Q: What is the target?

A: A bacterial nucleotidyl transferase of the AbiEii/AbiGii toxin family, or possibly one domain of it. The binder is a nanobody.

Q: These are the sequences, each numbered sequentially rather than by an antibody scheme.

Target: MLNQYLIEKMARDQKIAPLNIIREYLEIETLSQLSKTGLSADVIFYGGTALRLAYGSFRYSEDLDFLLVRKRKSNINDLEKAMMAVALENQGVSVEEVIEKRQTIFGLLHIKNPILKHAIRIKIEISKKKNGIKSENVLLFSPASNKEVIFPVATMASLHWLKAKAMRAREMPRDWFDYWYLCQKLRMEKEKKIKFPFAKQEFSRELKRWLPQDKWKIITNVIKFYANGKN

Starting nanobody: QVKLQESGGGLVQPGGSLRLSCASSVPVSSFFINGWYRQAPGKQRELVAGIFSRGSAGYADSVKGRFTISRDDAKNTVFLQMNSLTTEDTAVYYCNAQGRDDGRYGQYWGQGTQVTVSS

Co-folded model of the target and the binder:
Amino acid sequence: MLNQYLIEKMARDQKIAPLNIIREYLEIETLSQLSKTGLSADVIFYGGTALRLAYGSFRYSEDLDFLLVRKRKSNINDLEKAMMAVALENQGVSVEEVIEKRQTIFGLLHIKNPILKHAIRIKIEISKKKNGIKSENVLLFSPASNKEVIFPVATMASLHWLKAKAMRAREMPRDWFDYWYLCQKLRMEKEKKIKFPFAKQEFSRELKRWLPQDKWKIITNVIKFYANGKN
Amino acid sequence: QVKLQESGGGLVQPGGSLRLSCASSVPVSSFFINGWYRQAPGKQRELVAGIFSRGSAGYADSVKGRFTISRDDAKNTVFLQMNSLTTEDTAVYYCNAQGRDDGRYGQYWGQGTQVTVSS
């Protein structure tokens, strides 16, 4: 586990609340432990955290989302092994839950740290739903960790398709930020039928929770992208 | 009310063995994860071994190969077998259980048992 001095220094350097440094450090620790099990061959990493760690998105993210591509009896045991290893190596971390449900395999890490007023959680969710998502092995990066982790990650084209689907199913500002980011990276315009459903102040307030302070001005560009389909 | 009671601690010579027990006032099958922690003088409490209800177990590097955690649901007891003990294993040992009571996540702790390894 990072010591308090390093956490506070990184939070200042990255212009983000310390909880984001702690959580991202432990996300990398969890991905590192998963990569040492057979589960890494059975899943594809996706979602907002994958977009950040694999493809350089600016926003922090709180969940580890995976797609199951090969079902085995060992899948849940490998998740248990990885999560227990994180708890054994990191003071204040415990395994709150590991359970196999009909549509998902679910894990929950519970994290206490003296810097945090409240405990935080990392949700690990492995979707069993069939999909044709393409993946590639990506070296993951975070300023919170010096560990080298290679993991199968959904391609940016696949992430773009998945985010477009998520935006139709729910109204979450972070999905709209991610879709914007993917459109920029892929040099794509938004779909013309997409209509921005948020009040601008509420959208901005929610995104500021996840963005470094020096990236807050990007929110205006995101809003503008949805207003006219450019940039 | 969940109560956990450790027993089996004591004084032992280096190279010796001890078996710690953690008796539960409720069925151990109601717990999702059981663990043993230790706290040496001047150190923070650390997890040394954990076991899931499905039977998989994990160990800290400092005890791997020497310690074995197990559950006996019929006896409502969790065990820590400690072999090849060294003075570095001297600590208060606490059992821990994690589960949901009335749908709410909770952690439960015993009061601890002293293990002293000295010649």

Where is the site?

A: It spans the target's helical stretch from Ile76 to Glu89, loop residue Gln91 and the strand from Val95 to Glu100, mixing hydrophobic side chains with glutamates. All structures and outcomes here are computed, and no affinity is measured.

Q: What does the first round, p.Ser56Thr, do to the nanobody?

A: Ser56, in CDR2, hydrogen-bonds to target Glu80. The variant is predicted to bind better and becomes the running best. Threonine keeps that bond and also packs against target Glu80 and Lys81, probably because it adds a methyl group while retaining the hydroxyl.

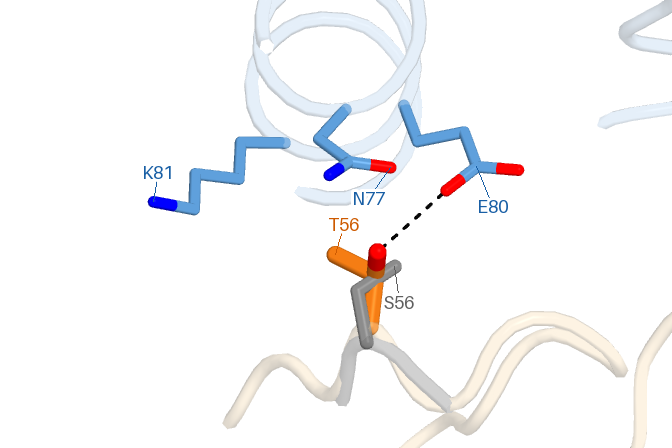
p.Ser56Thr near target Asn77, Glu80 and Lys81, with the old side chain gray, the new one orange and the target blue. Only one of the repeated predictions is pictured each time, with dashes for its possible hydrogen bonds; the text counts only contacts that most of the models share.

Q: And p.Arg54Asn+p.Thr56Ala?

A: Arg54, also in CDR2, lies against target Ile76 and forms a salt bridge with Glu80, Thr56's hydrogen-bond partner. The pair is predicted to bind far more weakly, with no reliable placement on the target. Removing the charge and hydroxyl together plausibly leaves Glu80 unsatisfied.

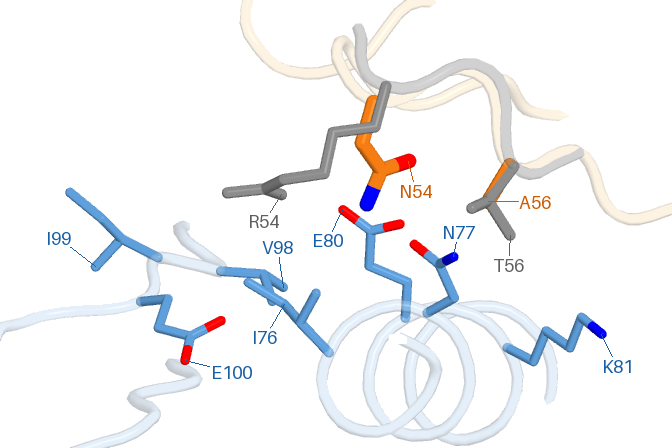
p.Arg54Asn+p.Thr56Ala overlaid on the earlier pose, near target Ile76, Glu80 and Lys81.

Q: What about p.Ile33Phe+p.Arg54Lys?

A: Ile33, in CDR1, touches target Met84 and Val95, while Arg54 pairs with Glu80. This variant underperforms badly in silico. Phe33 retains only Met84, Lys54 hydrogen-bonds to target Asn77 instead of bridging to Glu80, and framework Arg45 loses its backbone hydrogen bond to target Gln91. Positive charge alone may not reproduce arginine's reach, though the bulky ring could also be responsible.

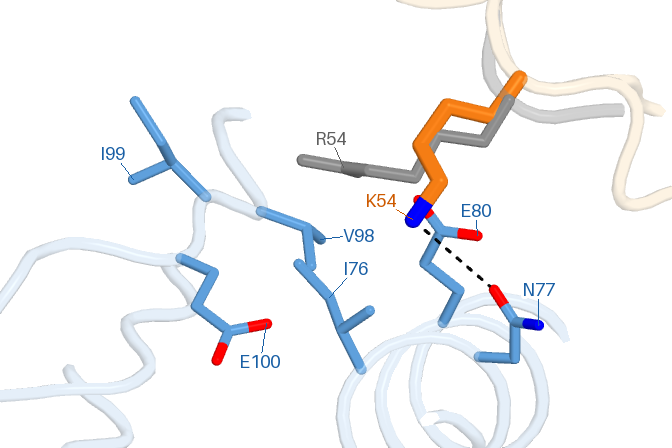
p.Arg54Lys near target Ile76, Asn77 and Glu80.

Q: How does p.Ile33Leu+p.Gly106Tyr fare?

A: Ile33 rests on target Met84 and Val95; Gly106, in CDR3, makes no lasting contact. Predicted binding is tighter, and both substitutions enter the running best. Leu33 keeps the same partners, Tyr106 has none, and the nanobody's Arg100 gains packing against target Glu97. CDR3 may settle differently, but neither substitution can be credited alone.

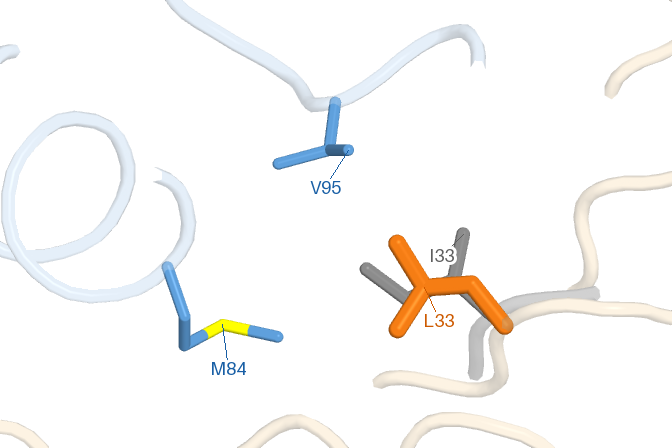
p.Ile33Leu beside target Met84 and Val95.

Q: What happens with p.Phe32Met+p.Phe52Ile?

A: Phe32, in CDR1, covers target Val95, Glu96 and Glu97; Phe52, in CDR2, covers Glu80, Met84, Val95 and Val98. The variant is predicted to bind much worse, and its position becomes uncertain. The replacements are hydrophobic, but probably cannot supply the broad, flat surfaces of the rings.

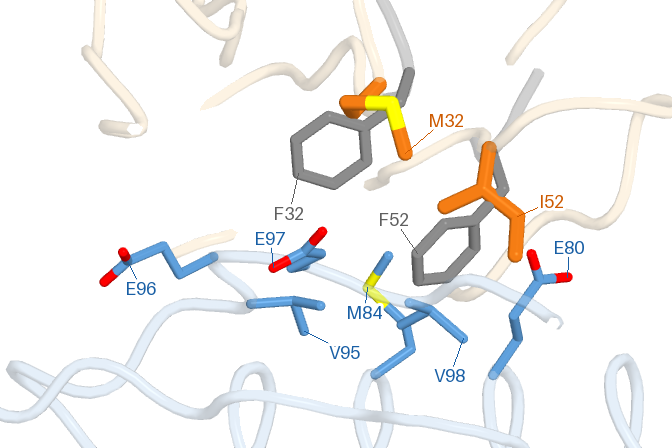
p.Phe32Met+p.Phe52Ile overlaid on the earlier pose, near target Met84, Val95 and Glu96.

Q: And p.Arg54Gly+p.Tyr105Phe?

A: Here Arg54 packs against target Ile76 and Glu80, bridges to Glu80 and hydrogen-bonds to the Val98 backbone. Tyr105, in CDR3, leans on target Glu96. The combination underperforms in silico. Phe105 preserves its packing while Gly54 makes no sustained contact, so the missing arginine is the likelier cause.

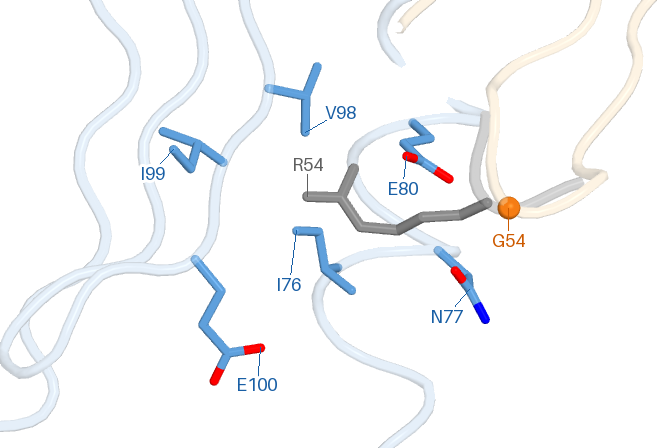
p.Arg54Gly near target Ile76, Glu80 and Val98.

Q: What does p.Leu33Met+p.Gly50Asp do?

A: Leu33 contacts target Met84 and Val95, and Gly50, in CDR2, just grazes Met84. Much weaker binding is predicted, without a dependable pose. Aspartate may crowd a charge against hydrophobic Met84, although the more flexible methionine at position 33 could contribute.

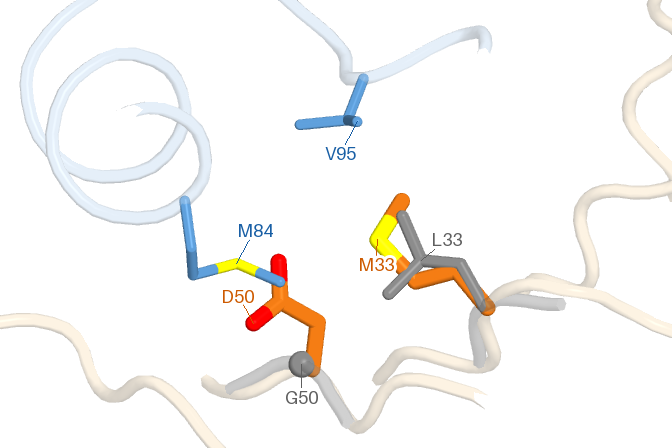
p.Leu33Met+p.Gly50Asp overlaid on the earlier pose, beside target Met84 and Val95.

Q: What about p.Gly58Leu+p.Arg100Lys?

A: Gly58, in CDR2, brushes target Met84 and Leu88. Arg100, in CDR3, forms salt bridges with target Glu96 and Glu97 and packs on the latter. In silico the pair underperforms by a wide margin, and no convincing complex emerges. Leucine may not fit against the helix, or lysine may fail to replace arginine's broad hydrogen-bonding tip.

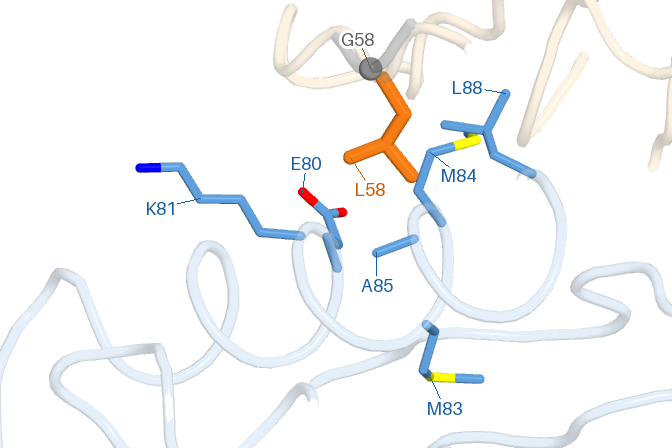
p.Gly58Leu overlaid on the earlier pose, near target Met84, Ala85 and Leu88.

Q: And p.Asp102Gly?

A: Asp102, in CDR3, has no persistent target partner. Predicted binding is about the same, so the running best stands. Glycine finds no partner either, suggesting that this position lies outside the interface.

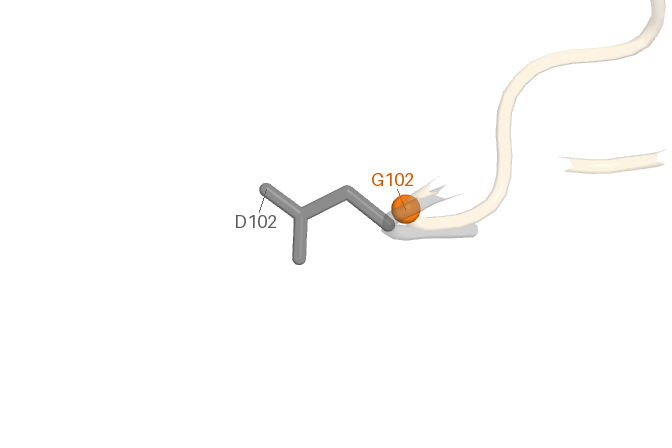
p.Asp102Gly, with no target residue close enough to draw.

Q: How about p.Arg54Ile+p.Tyr105Lys?

A: Arg54 engages target Ile76, Glu80 and the Val98 backbone, while Tyr105 rests on Glu96. This design is predicted to bind far worse. Ile54 merely packs against Glu80. Lys105 keeps its packing and adds salt bridges to target Glu96 and Glu97, but these apparently cannot compensate for losing the arginine.

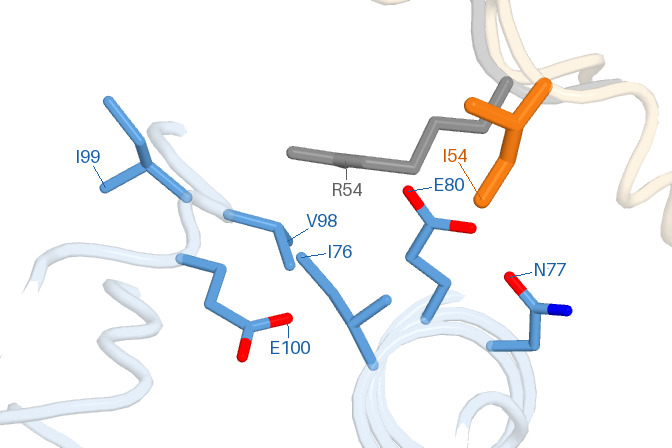
p.Arg54Ile near target Ile76, Glu80 and Val98.

Q: What does p.Ser30Arg change?

A: Ser30, in CDR1, makes no regular contact with the target. The variant performs comparably in silico and is not kept. Arg30 also stays clear, and a positive charge probably offers little without an acid within reach.

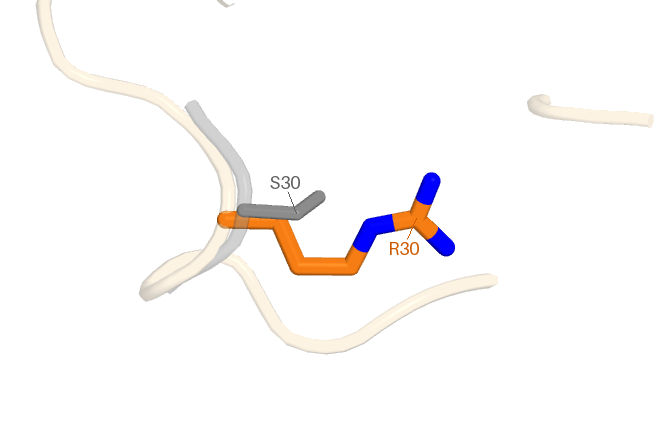
p.Ser30Arg, with no target residue near enough to show.

Q: And p.Ala57Thr+p.Tyr105Asn?

A: Ala57, in CDR2, has no stable contact, and Tyr105 packs on target Glu96. The pair outperforms the running best in silico and replaces it. Asn105 keeps that packing and hydrogen-bonds to the Glu96 backbone, which the nanobody's Arg100 now does too. A small amide may suit the strand's exposed edge, though an indirect effect of Thr57, still without a partner, cannot be excluded.

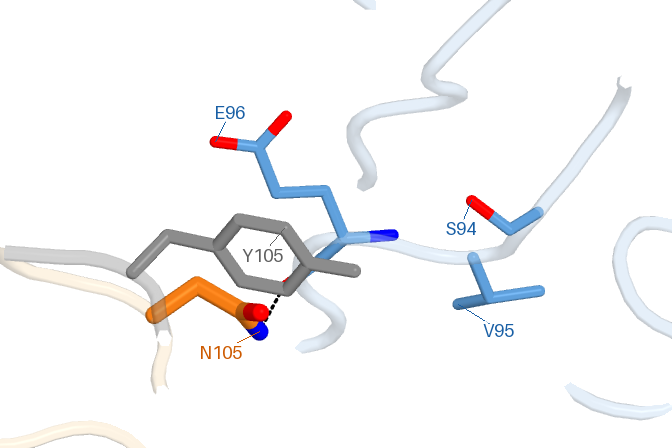
p.Tyr105Asn beside target Ser94, Val95 and Glu96.

Q: What happens with p.Leu33Phe+p.Thr56Ile?

A: Leu33 now touches target Met84, while Thr56 hydrogen-bonds to Asn77 and Glu80 and packs against Glu80 and Lys81. The prediction is for much weaker binding. Phe33 still meets Met84, but Ile56 only packs on Asn77 and Lys81. The nanobody's Arg100 gains contact with target Ile99, and its Asn105 with Glu97, while framework Gln44 and Arg45 release target Gln91. The lost hydroxyl, the larger ring or both may shift the nanobody.

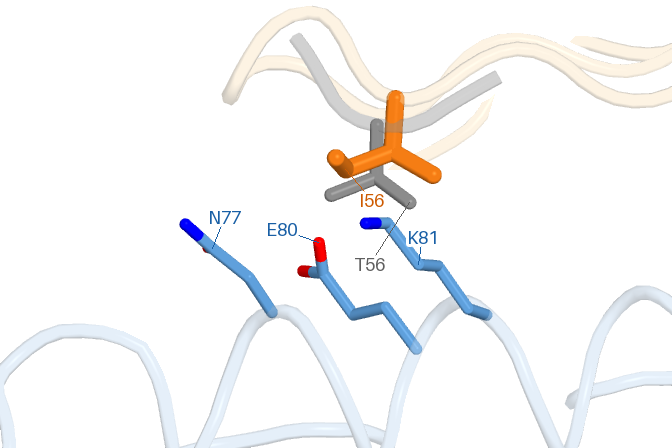
p.Thr56Ile beside target Asn77, Glu80 and Lys81.

Q: What about p.Arg54His+p.Arg100His?

A: Arg54 packs on target Ile76 and Glu80 and bridges to Glu80. Arg100 does likewise with target Glu97 and bonds to the Glu96 backbone. The variant is predicted to bind far more weakly. His54 keeps its packing and hydrogen-bonds to Glu80, whereas His100 only packs against Glu97. Shorter and mostly uncharged, histidine forms no salt bridge at either position, which likely explains the decline.

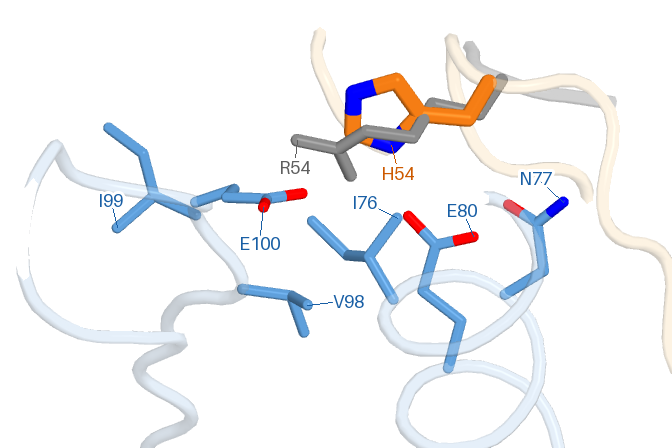
p.Arg54His near target Ile76, Asn77 and Glu80.

Q: And p.Phe52Leu+p.Gly58Arg?

A: Phe52 lies across target Glu80, Met84 and Val95, and Gly58 skims Met84 and Leu88. This pair underperforms severely in silico, with no trustworthy docking arrangement. Leucine may underfill the ring's space, while arginine may be too large for the glycine's position.

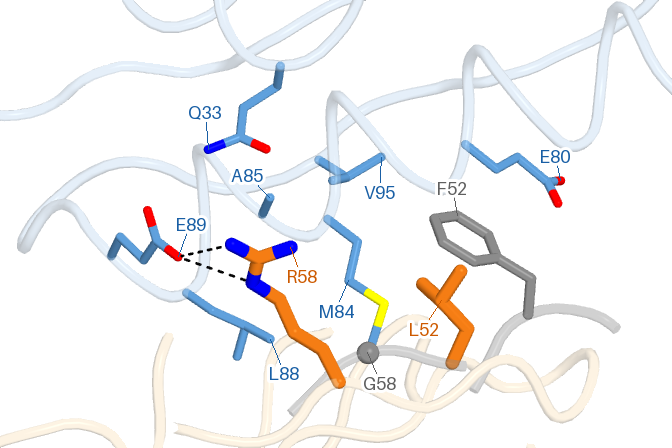
p.Phe52Leu+p.Gly58Arg overlaid on the earlier pose, near target Glu80, Met84, Leu88 and Val95.

Q: Which design is best overall?

A: The one carrying p.Ile33Leu+p.Ser56Thr+p.Ala57Thr+p.Tyr105Asn+p.Gly106Tyr. It is predicted to bind far better than the starting nanobody, with a confidently modelled interface.

Final nanobody: QVKLQESGGGLVQPGGSLRLSCASSVPVSSFFLNGWYRQAPGKQRELVAGIFSRGTTGYADSVKGRFTISRDDAKNTVFLQMNSLTTEDTAVYYCNAQGRDDGRNYQYWGQGTQVTVSS

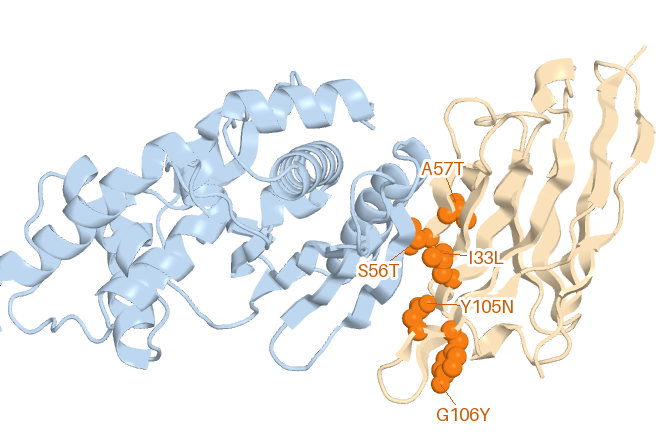
The final complex, with the target pale blue, the nanobody pale orange and side chains that differ from the start as orange spheres.

Q: What does this target want from a binder?

A: The predictions favor a hydrophobic center flanked by partners for the target's glutamates. In the center, the nanobody's Phe52 and Leu33 cover target Met84, Phe52 also reaches Val95, and Phe32 lies along Glu96 and Glu97. Framework Leu47 packs on target Ala87 and Leu88, while Gln44 and Arg45 meet Gln91.

Around target Glu80, they favor arginine at binder position 54 and threonine at 56, the only improvement isolated by a single substitution. Along the strand, they favor Arg100 pairing with target Glu97, and Asn105 and Gln98 bonding to the backbones of target Glu96 and Val95, respectively.

They argue against replacing either arginine, giving up the rings at 32 and 52 or the hydroxyl at 56, putting phenylalanine at 33, and enlarging Gly50 or Gly58. Those warnings all come from paired substitutions, so individual blame remains uncertain. The changes tried at binder positions 30 and 102, away from the target, bring no predicted gain.